Q: The target is an SMI1/KNR4 family protein from an unclassified Porphyromonas.

Target sequence: MAETQEDYSSAESKRVLALIKATPLNFQAFIQSFKELSSRREDAWFLSYSDYFACNEEGGFSWNEYEQLSIQAAEDDEDDEEIAFLSEFWNSYLPFAYSIRNGYSYLAIGVSGINEGKIIYGREPMFEEFSIEADSFEELLDSFVLTLTAKKESIRLLEFI

Starting minibinder: MSSSSSSEEEEEEMEEIAKELAEQFVEKIAKENPDITEEEIEELAEILYLIFGMQMKFFDMVAENGVLKVTPPDPSQ

All structures and binding effects here are computed predictions, not experimental measurements.

With the starting binder as the reference, what does Pro73Val do?

A: Predicted binding is weaker. Pro73 sits in a binder loop against the target's Ser33 and Phe34, and with valine there the binder cannot be placed reliably. Proline's ring may hold the loop in a shape that fits this patch.

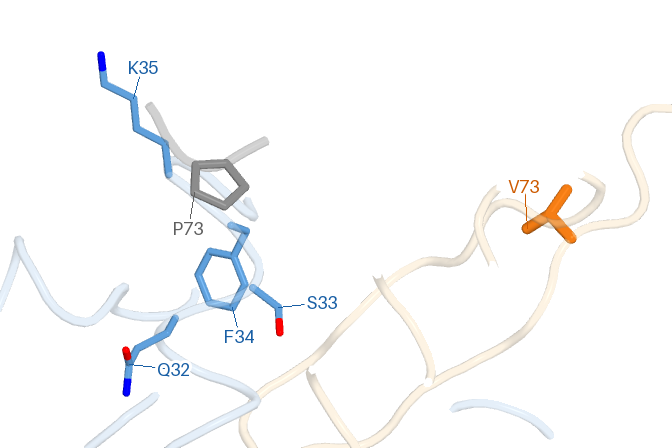
Pro73Val overlaid on the reference pose near target Ser33 and Phe34, with the old side chain gray, the new one orange and target residues blue. Each close-up shows one of several predicted models, with close polar atoms joined by dashes; only those that persist from model to model count as bonds in the text.

Q: What about Gln55Glu, in the binder's second helix?

A: It is predicted to be damaging. Gln55 rests against target Phe30 and hydrogen-bonds to the backbone of Asn26, while the glutamate design has no dependable pose. Glutamate has a similar shape but lacks the amide's hydrogen-bond donor, and its charge probably sits poorly beside an aromatic ring.

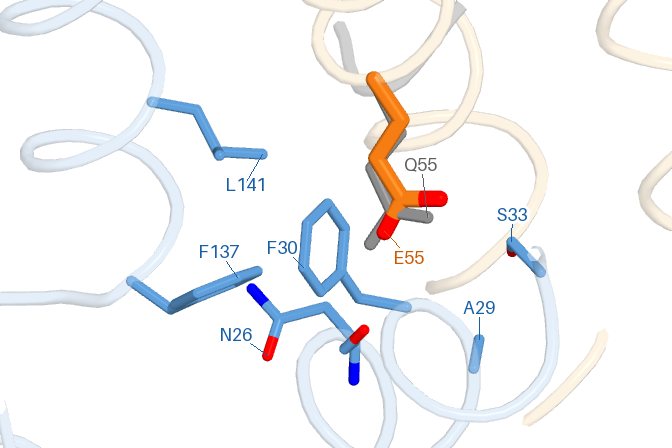
Gln55Glu with target Asn26, Phe30, Ser33 and Leu141.

Q: How does Phe59Ile fare, one turn along that helix?

A: It weakens predicted binding. Phe59 lies across target Phe30, Ser33, Phe34 and Leu37, and the complex becomes uncertain with isoleucine. Hydrophobicity alone seems insufficient, perhaps because a side chain that branches next to the backbone fits this site badly.

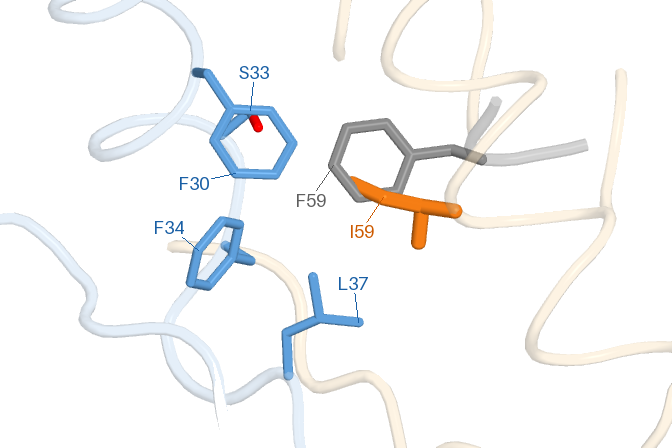
Phe59Ile with target Phe30, Ser33, Phe34 and Leu37.

Q: And Glu10Asp, in the first helix?

A: This edit is predicted to be tolerated, with binding about unchanged. Neither residue makes a lasting contact with the target, so shortening the side chain probably matters little. The starting binder remains the reference.

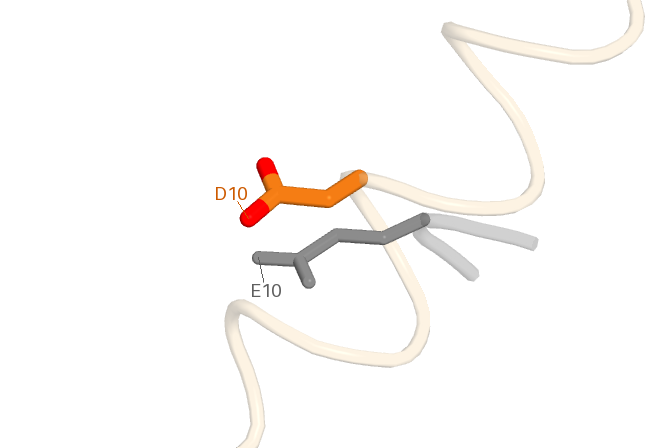
Glu10Asp, with no target residue close enough to draw.

Q: What happens with Phe58Gln?

A: Predicted binding is weaker. From the second helix, Phe58 reaches a hydrophobic cluster of target Phe30, Leu141, Phe144 and Val145. No reliable pose emerges with glutamine, whose polar amide is presumably a poor substitute for a ring among those side chains.

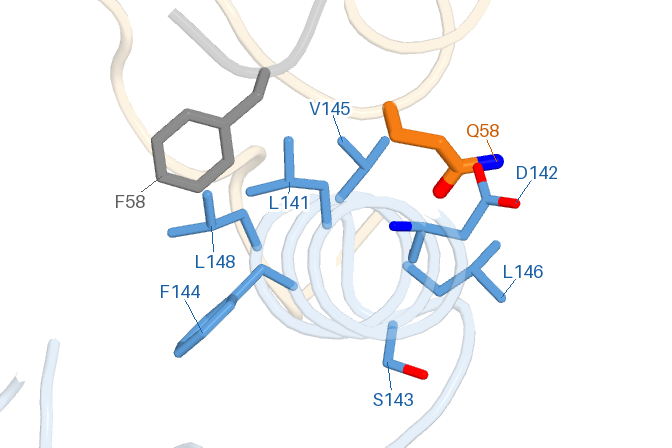
Phe58Gln overlaid on the reference pose near target Leu141, Phe144 and Val145.

Q: What does Phe59Arg give?

A: Arginine is predicted to be damaging. It replaces the ring covering target Phe30, Ser33, Phe34 and Leu37, and leaves the binder's placement unclear. Burying a charge against this mostly nonpolar surface is likely to be costly.

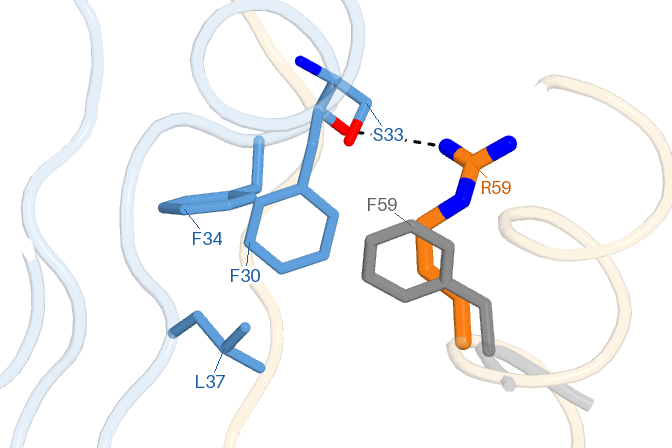
Phe59Arg with target Phe30, Ser33, Phe34 and Leu37.

Q: How about Leu68Met, in the binder's strand?

A: Predicted binding is stronger, and this design becomes the reference. Methionine keeps leucine's contacts with target Leu37, Ser38, Ser39 and Ile161 and also reaches Phe46, so its longer, flexible chain may fill the site better in this setting. Elsewhere, binder Val62 now meets target Leu148, while binder Asn65 loses its hydrogen bond to that residue's backbone.

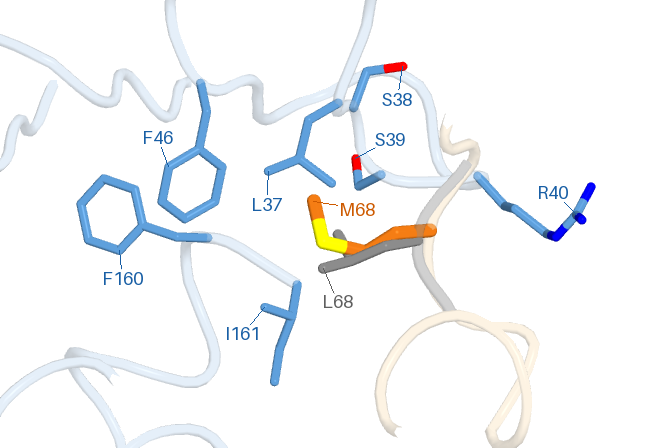
Leu68Met with target Leu37, Ser38, Ser39, Phe46 and Ile161.

Q: What comes of Ile47Arg, in the second helix?

A: The result is weaker predicted binding. Ile47 only grazes target Leu25, whereas arginine forms a salt bridge with target Glu138. Binder Ile29, Ile51 and Met54 gain contacts, but Leu48 leaves target Leu25, Val62 leaves target Leu148, and Gln55 loses its hydrogen bond to target Asn26. The new charge pair may shift the binder into a poorer overall fit.

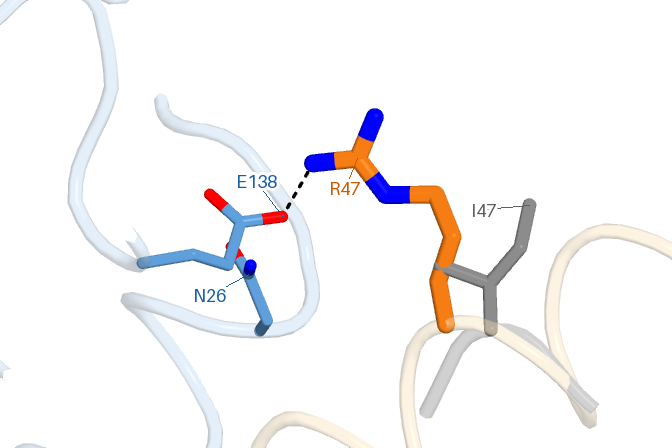
Ile47Arg near target Asn26 and Glu138, with the old binder overlaid on the new pose.

Q: And Val67Ser, in the loop before the strand?

A: It is predicted to be strongly damaging. The backbone hydrogen bond to target Arg40 survives, but valine's packing against target Ile161 goes. Binder Leu44 and Phe58 gain contacts with target Leu25 and Leu148, respectively. Losing a nonpolar contact may contribute, though it hardly explains so large a drop.

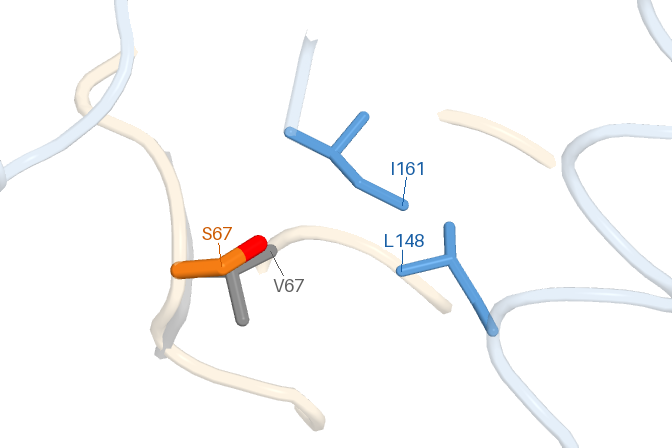
Val67Ser with target Leu148 and Ile161.

Q: What does Val67Glu do at the same position?

A: It gives weaker predicted binding than the reference. Again the backbone bond to target Arg40 stays and the Ile161 contact goes, suggesting that valine's nonpolar surface is useful here. Binder Met68 gains a backbone hydrogen bond to target Arg40, while binder Gln55 loses touch with target Leu141.

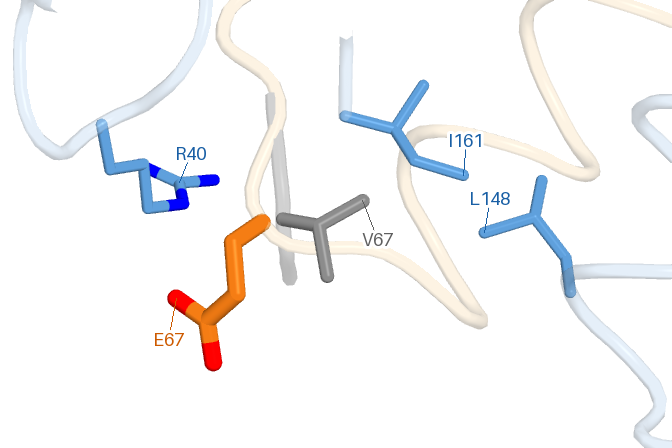
Val67Glu with target Arg40, Leu148 and Ile161.

Q: How does Gln55Asn compare?

A: This edit is predicted to be advantageous, and joins Met68 in the reference. The shorter amide stays against target Phe30, gives up the Asn26 backbone bond and the Leu141 contact, and hydrogen-bonds to Ser33 instead. Binder Met56 also settles against target Ser33, although binder Met54, Met61 and Val62 lose contacts. A closer fit around Ser33 may outweigh those losses.

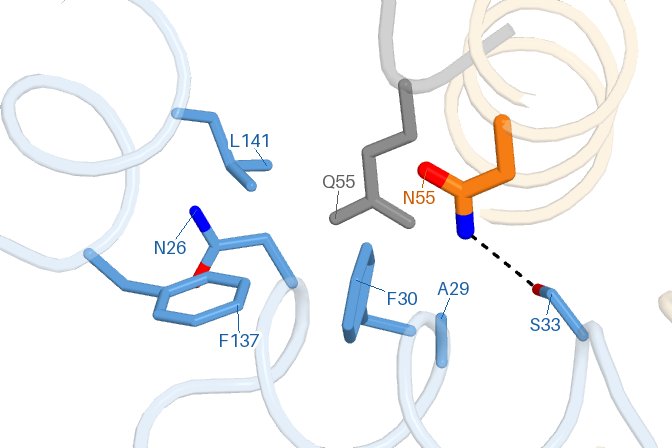
Gln55Asn with target Asn26, Phe30, Ser33 and Leu141.

Q: What about Thr71Lys, in the strand?

A: Predicted binding is stronger, so Lys71 is carried forward too. Both residues make backbone hydrogen bonds with target Lys35 and Glu36. Lysine gives up packing against Lys35 but adds a salt bridge to Glu36, and binder Asp74 now pairs with target Lys35. These complementary charges plausibly reinforce the strand pairing.

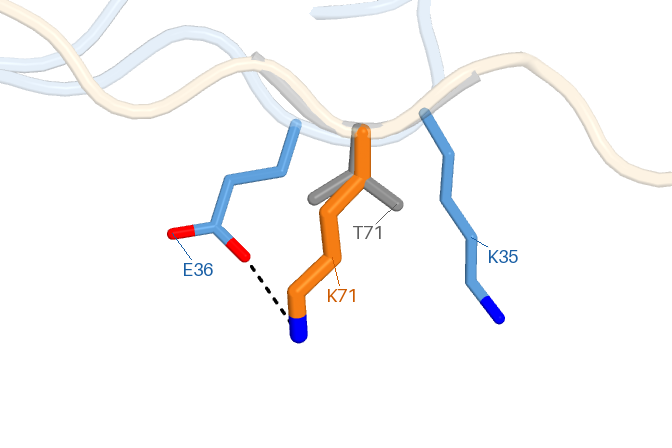
Thr71Lys with target Lys35 and Glu36.

Q: What happens if Met68Leu restores the original residue in this reference?

A: Predicted binding is much weaker. Met68 touches target Leu37, Ser38, Ser39, Phe46 and Ile161, and its backbone hydrogen-bonds to Arg40. With leucine, no trustworthy pose remains. Shorter reach toward Phe46 may matter, but the starting binder has a defined pose with leucine, so the effect seems to depend on the surrounding sequence.

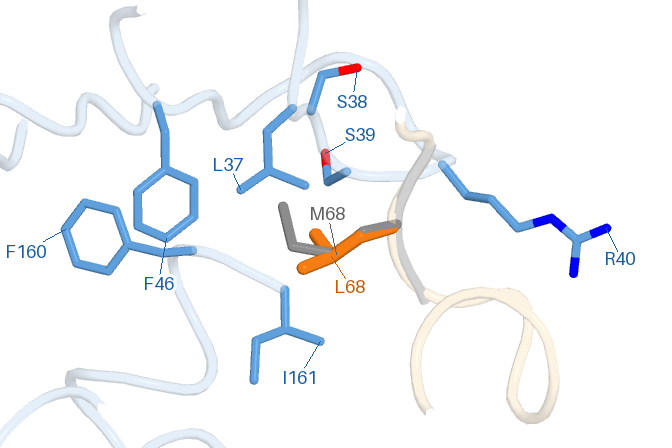
Met68Leu with target Leu37, Arg40, Phe46 and Ile161.

Q: And Phe25Tyr, in the binder's first helix?

A: Tyrosine is predicted to be strongly damaging. Phe25 lies against target Leu25, Gln28 and Gln32. Tyrosine keeps the Leu25 and Gln32 contacts and exchanges packing on Gln28 for a hydrogen bond, while binder Met68 loses its bond to target Arg40. The hydroxyl may be costly to remove from water, but these modest changes do not account for the size of the effect.

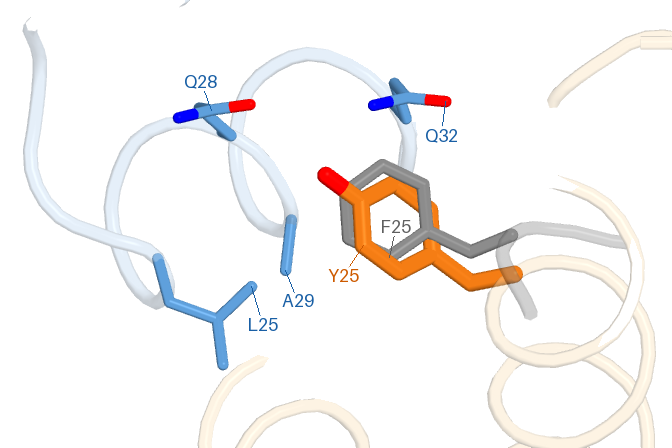
Phe25Tyr with target Leu25, Gln28, Ala29 and Gln32.

Q: How does Pro73Val fare on the current reference?

A: It makes predicted binding much weaker. Proline still rests on target Ser33 and Phe34, and valine again leaves the complex unresolved. Seeing this in two backgrounds supports the idea that the loop benefits from proline's constrained shape.

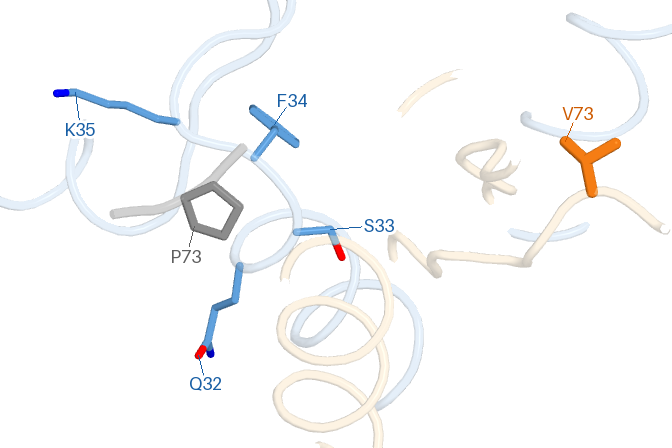
Pro73Val overlaid on the reference pose near target Gln32, Ser33, Phe34 and Lys35.

Q: What does Glu32Trp + Met61Trp + Met68His do?

A: The combination is predicted to be strongly damaging. In the reference, binder Glu32 forms a salt bridge with target Lys21, Met61 touches target Val145, and Met68 lies among target Leu37, Phe46 and Ile161. The new design cannot be positioned with confidence. Lost charge pairing, added bulk and a more polar residue at 68 could all contribute, and none can be singled out.

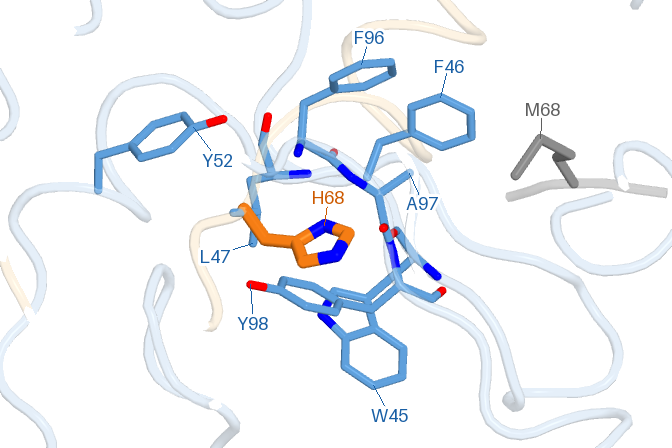
Met68His overlaid on the reference pose, with target Trp45, Phe46, Leu47 and Tyr52.

Q: How about Phe25Leu + Glu32Asp + Met68Leu?

A: Predicted binding is much weaker, and the pose is uncertain. Each edit shortens a binder side chain that touches the target: Phe25 at target Leu25, Gln28 and Gln32, Glu32 at target Lys21, and Met68 at the site containing target Phe46. Reduced reach is a possible cause, but the shares cannot be separated.

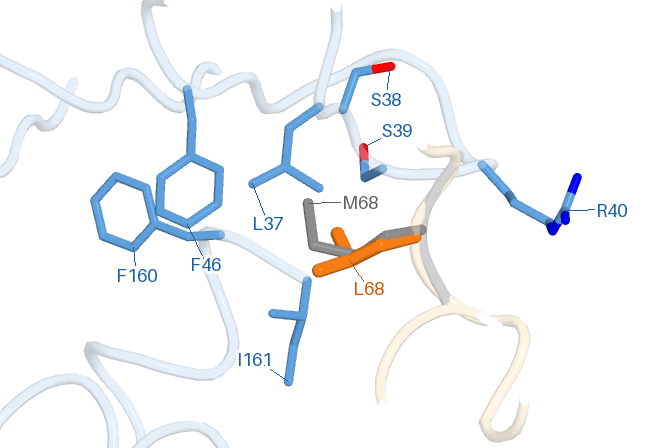
Met68Leu with target Leu37, Ser38, Ser39, Phe46 and Ile161.

Q: And Phe59Leu + Asn65Met + Met68Leu?

A: Together they give stronger predicted binding, and this design becomes the reference. Leu59 keeps target Ser33, Phe34 and Leu37 but lets go of Phe30. At the end of the second helix, Met65 packs against target Leu148, which asparagine only brushes. Leu68 loses target Phe46 and the backbone bond to Arg40. Binder Phe52 shifts from target Ser33 to Gln32, Val67 loses its backbone bond with target Arg40, and Lys69 loses its salt bridge to target Glu36.

Better hydrophobic coverage of Leu148 may help, but no edit earns the credit alone. Met68Leu by itself is predicted to be strongly damaging on the same background, so its companions evidently change the picture.

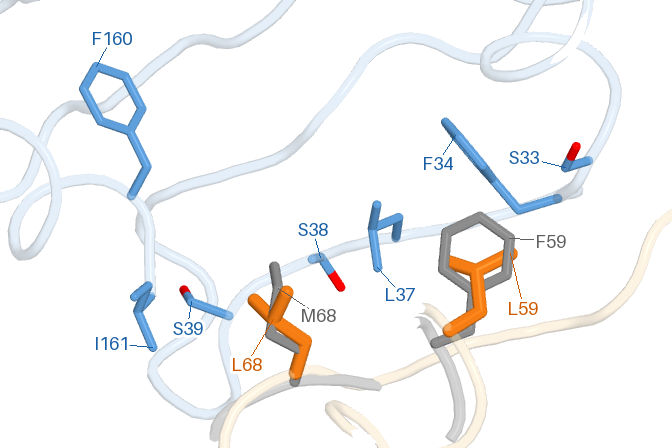
Met68Leu and Phe59Leu with target Ser33, Phe34, Leu37 and Ile161.

Q: What comes of Phe52Tyr + Val67Gly + Lys71Thr?

A: The set is predicted to be tolerated, with binding about the same, and the reference stays. Tyr52 keeps target Ala29 but loses Gln32. Gly67 gives up valine's contact with target Leu148 and only skims Ser39, Arg40 and Ile161. Thr71 retains the backbone pairing and trades the salt bridge with target Glu36 for packing on Lys35. Binder Leu68 loses target Ile161, while binder Val62 picks up target Leu148, which may partly compensate.

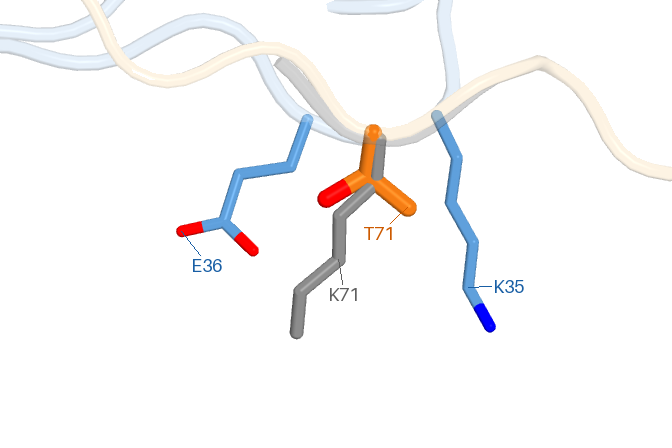
Lys71Thr with target Lys35 and Glu36.

Q: Which design is best overall?

A: It is the one carrying Gln55Asn + Phe59Leu + Asn65Met + Thr71Lys, with position 68 back at leucine. Its predicted binding is much stronger than the starting binder's, and its interface is modelled with confidence.

Final sequence: MSSSSSSEEEEEEMEEIAKELAEQFVEKIAKENPDITEEEIEELAEILYLIFGMNMKFLDMVAEMGVLKVKPPDPSQ

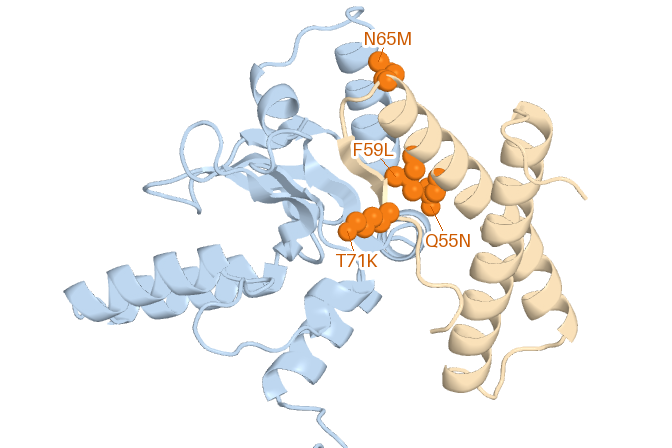
The whole final complex, with the target pale blue, the binder pale orange and side chains that differ from the start as orange spheres.

Q: What does this target want from a binder?

A: The predictions favor a hydrophobic face on the second helix. Phe58 covers target Phe30, Leu141, Phe144 and Val145, and position 59 covers target Phe34 and Leu37, using phenylalanine or, alongside Met65 and Leu68, leucine. Met65 extends that face to target Leu148. Position 55 does best with a short neutral amide bonding to target Ser33. On the first helix, Phe25 lies against target Leu25, and Glu32 pairs with target Lys21.

They also favor a strand whose backbone pairs with target Lys35, Glu36 and Ser38, followed by Pro73. Lysine at 71 is advantageous as a single edit, though threonine is tolerated in one combination. Position 68 suits methionine or leucine depending on its neighbors, so these positions are best judged together.

The predictions argue against glutamate at 55, glutamine at 58, isoleucine or arginine at 59, and valine at 73. Serine and glutamate fare poorly at 67, although glycine is tolerated there with other edits. Arg47 and Tyr25 are also best avoided: each adds a polar interaction with the target, yet predicted binding is weaker.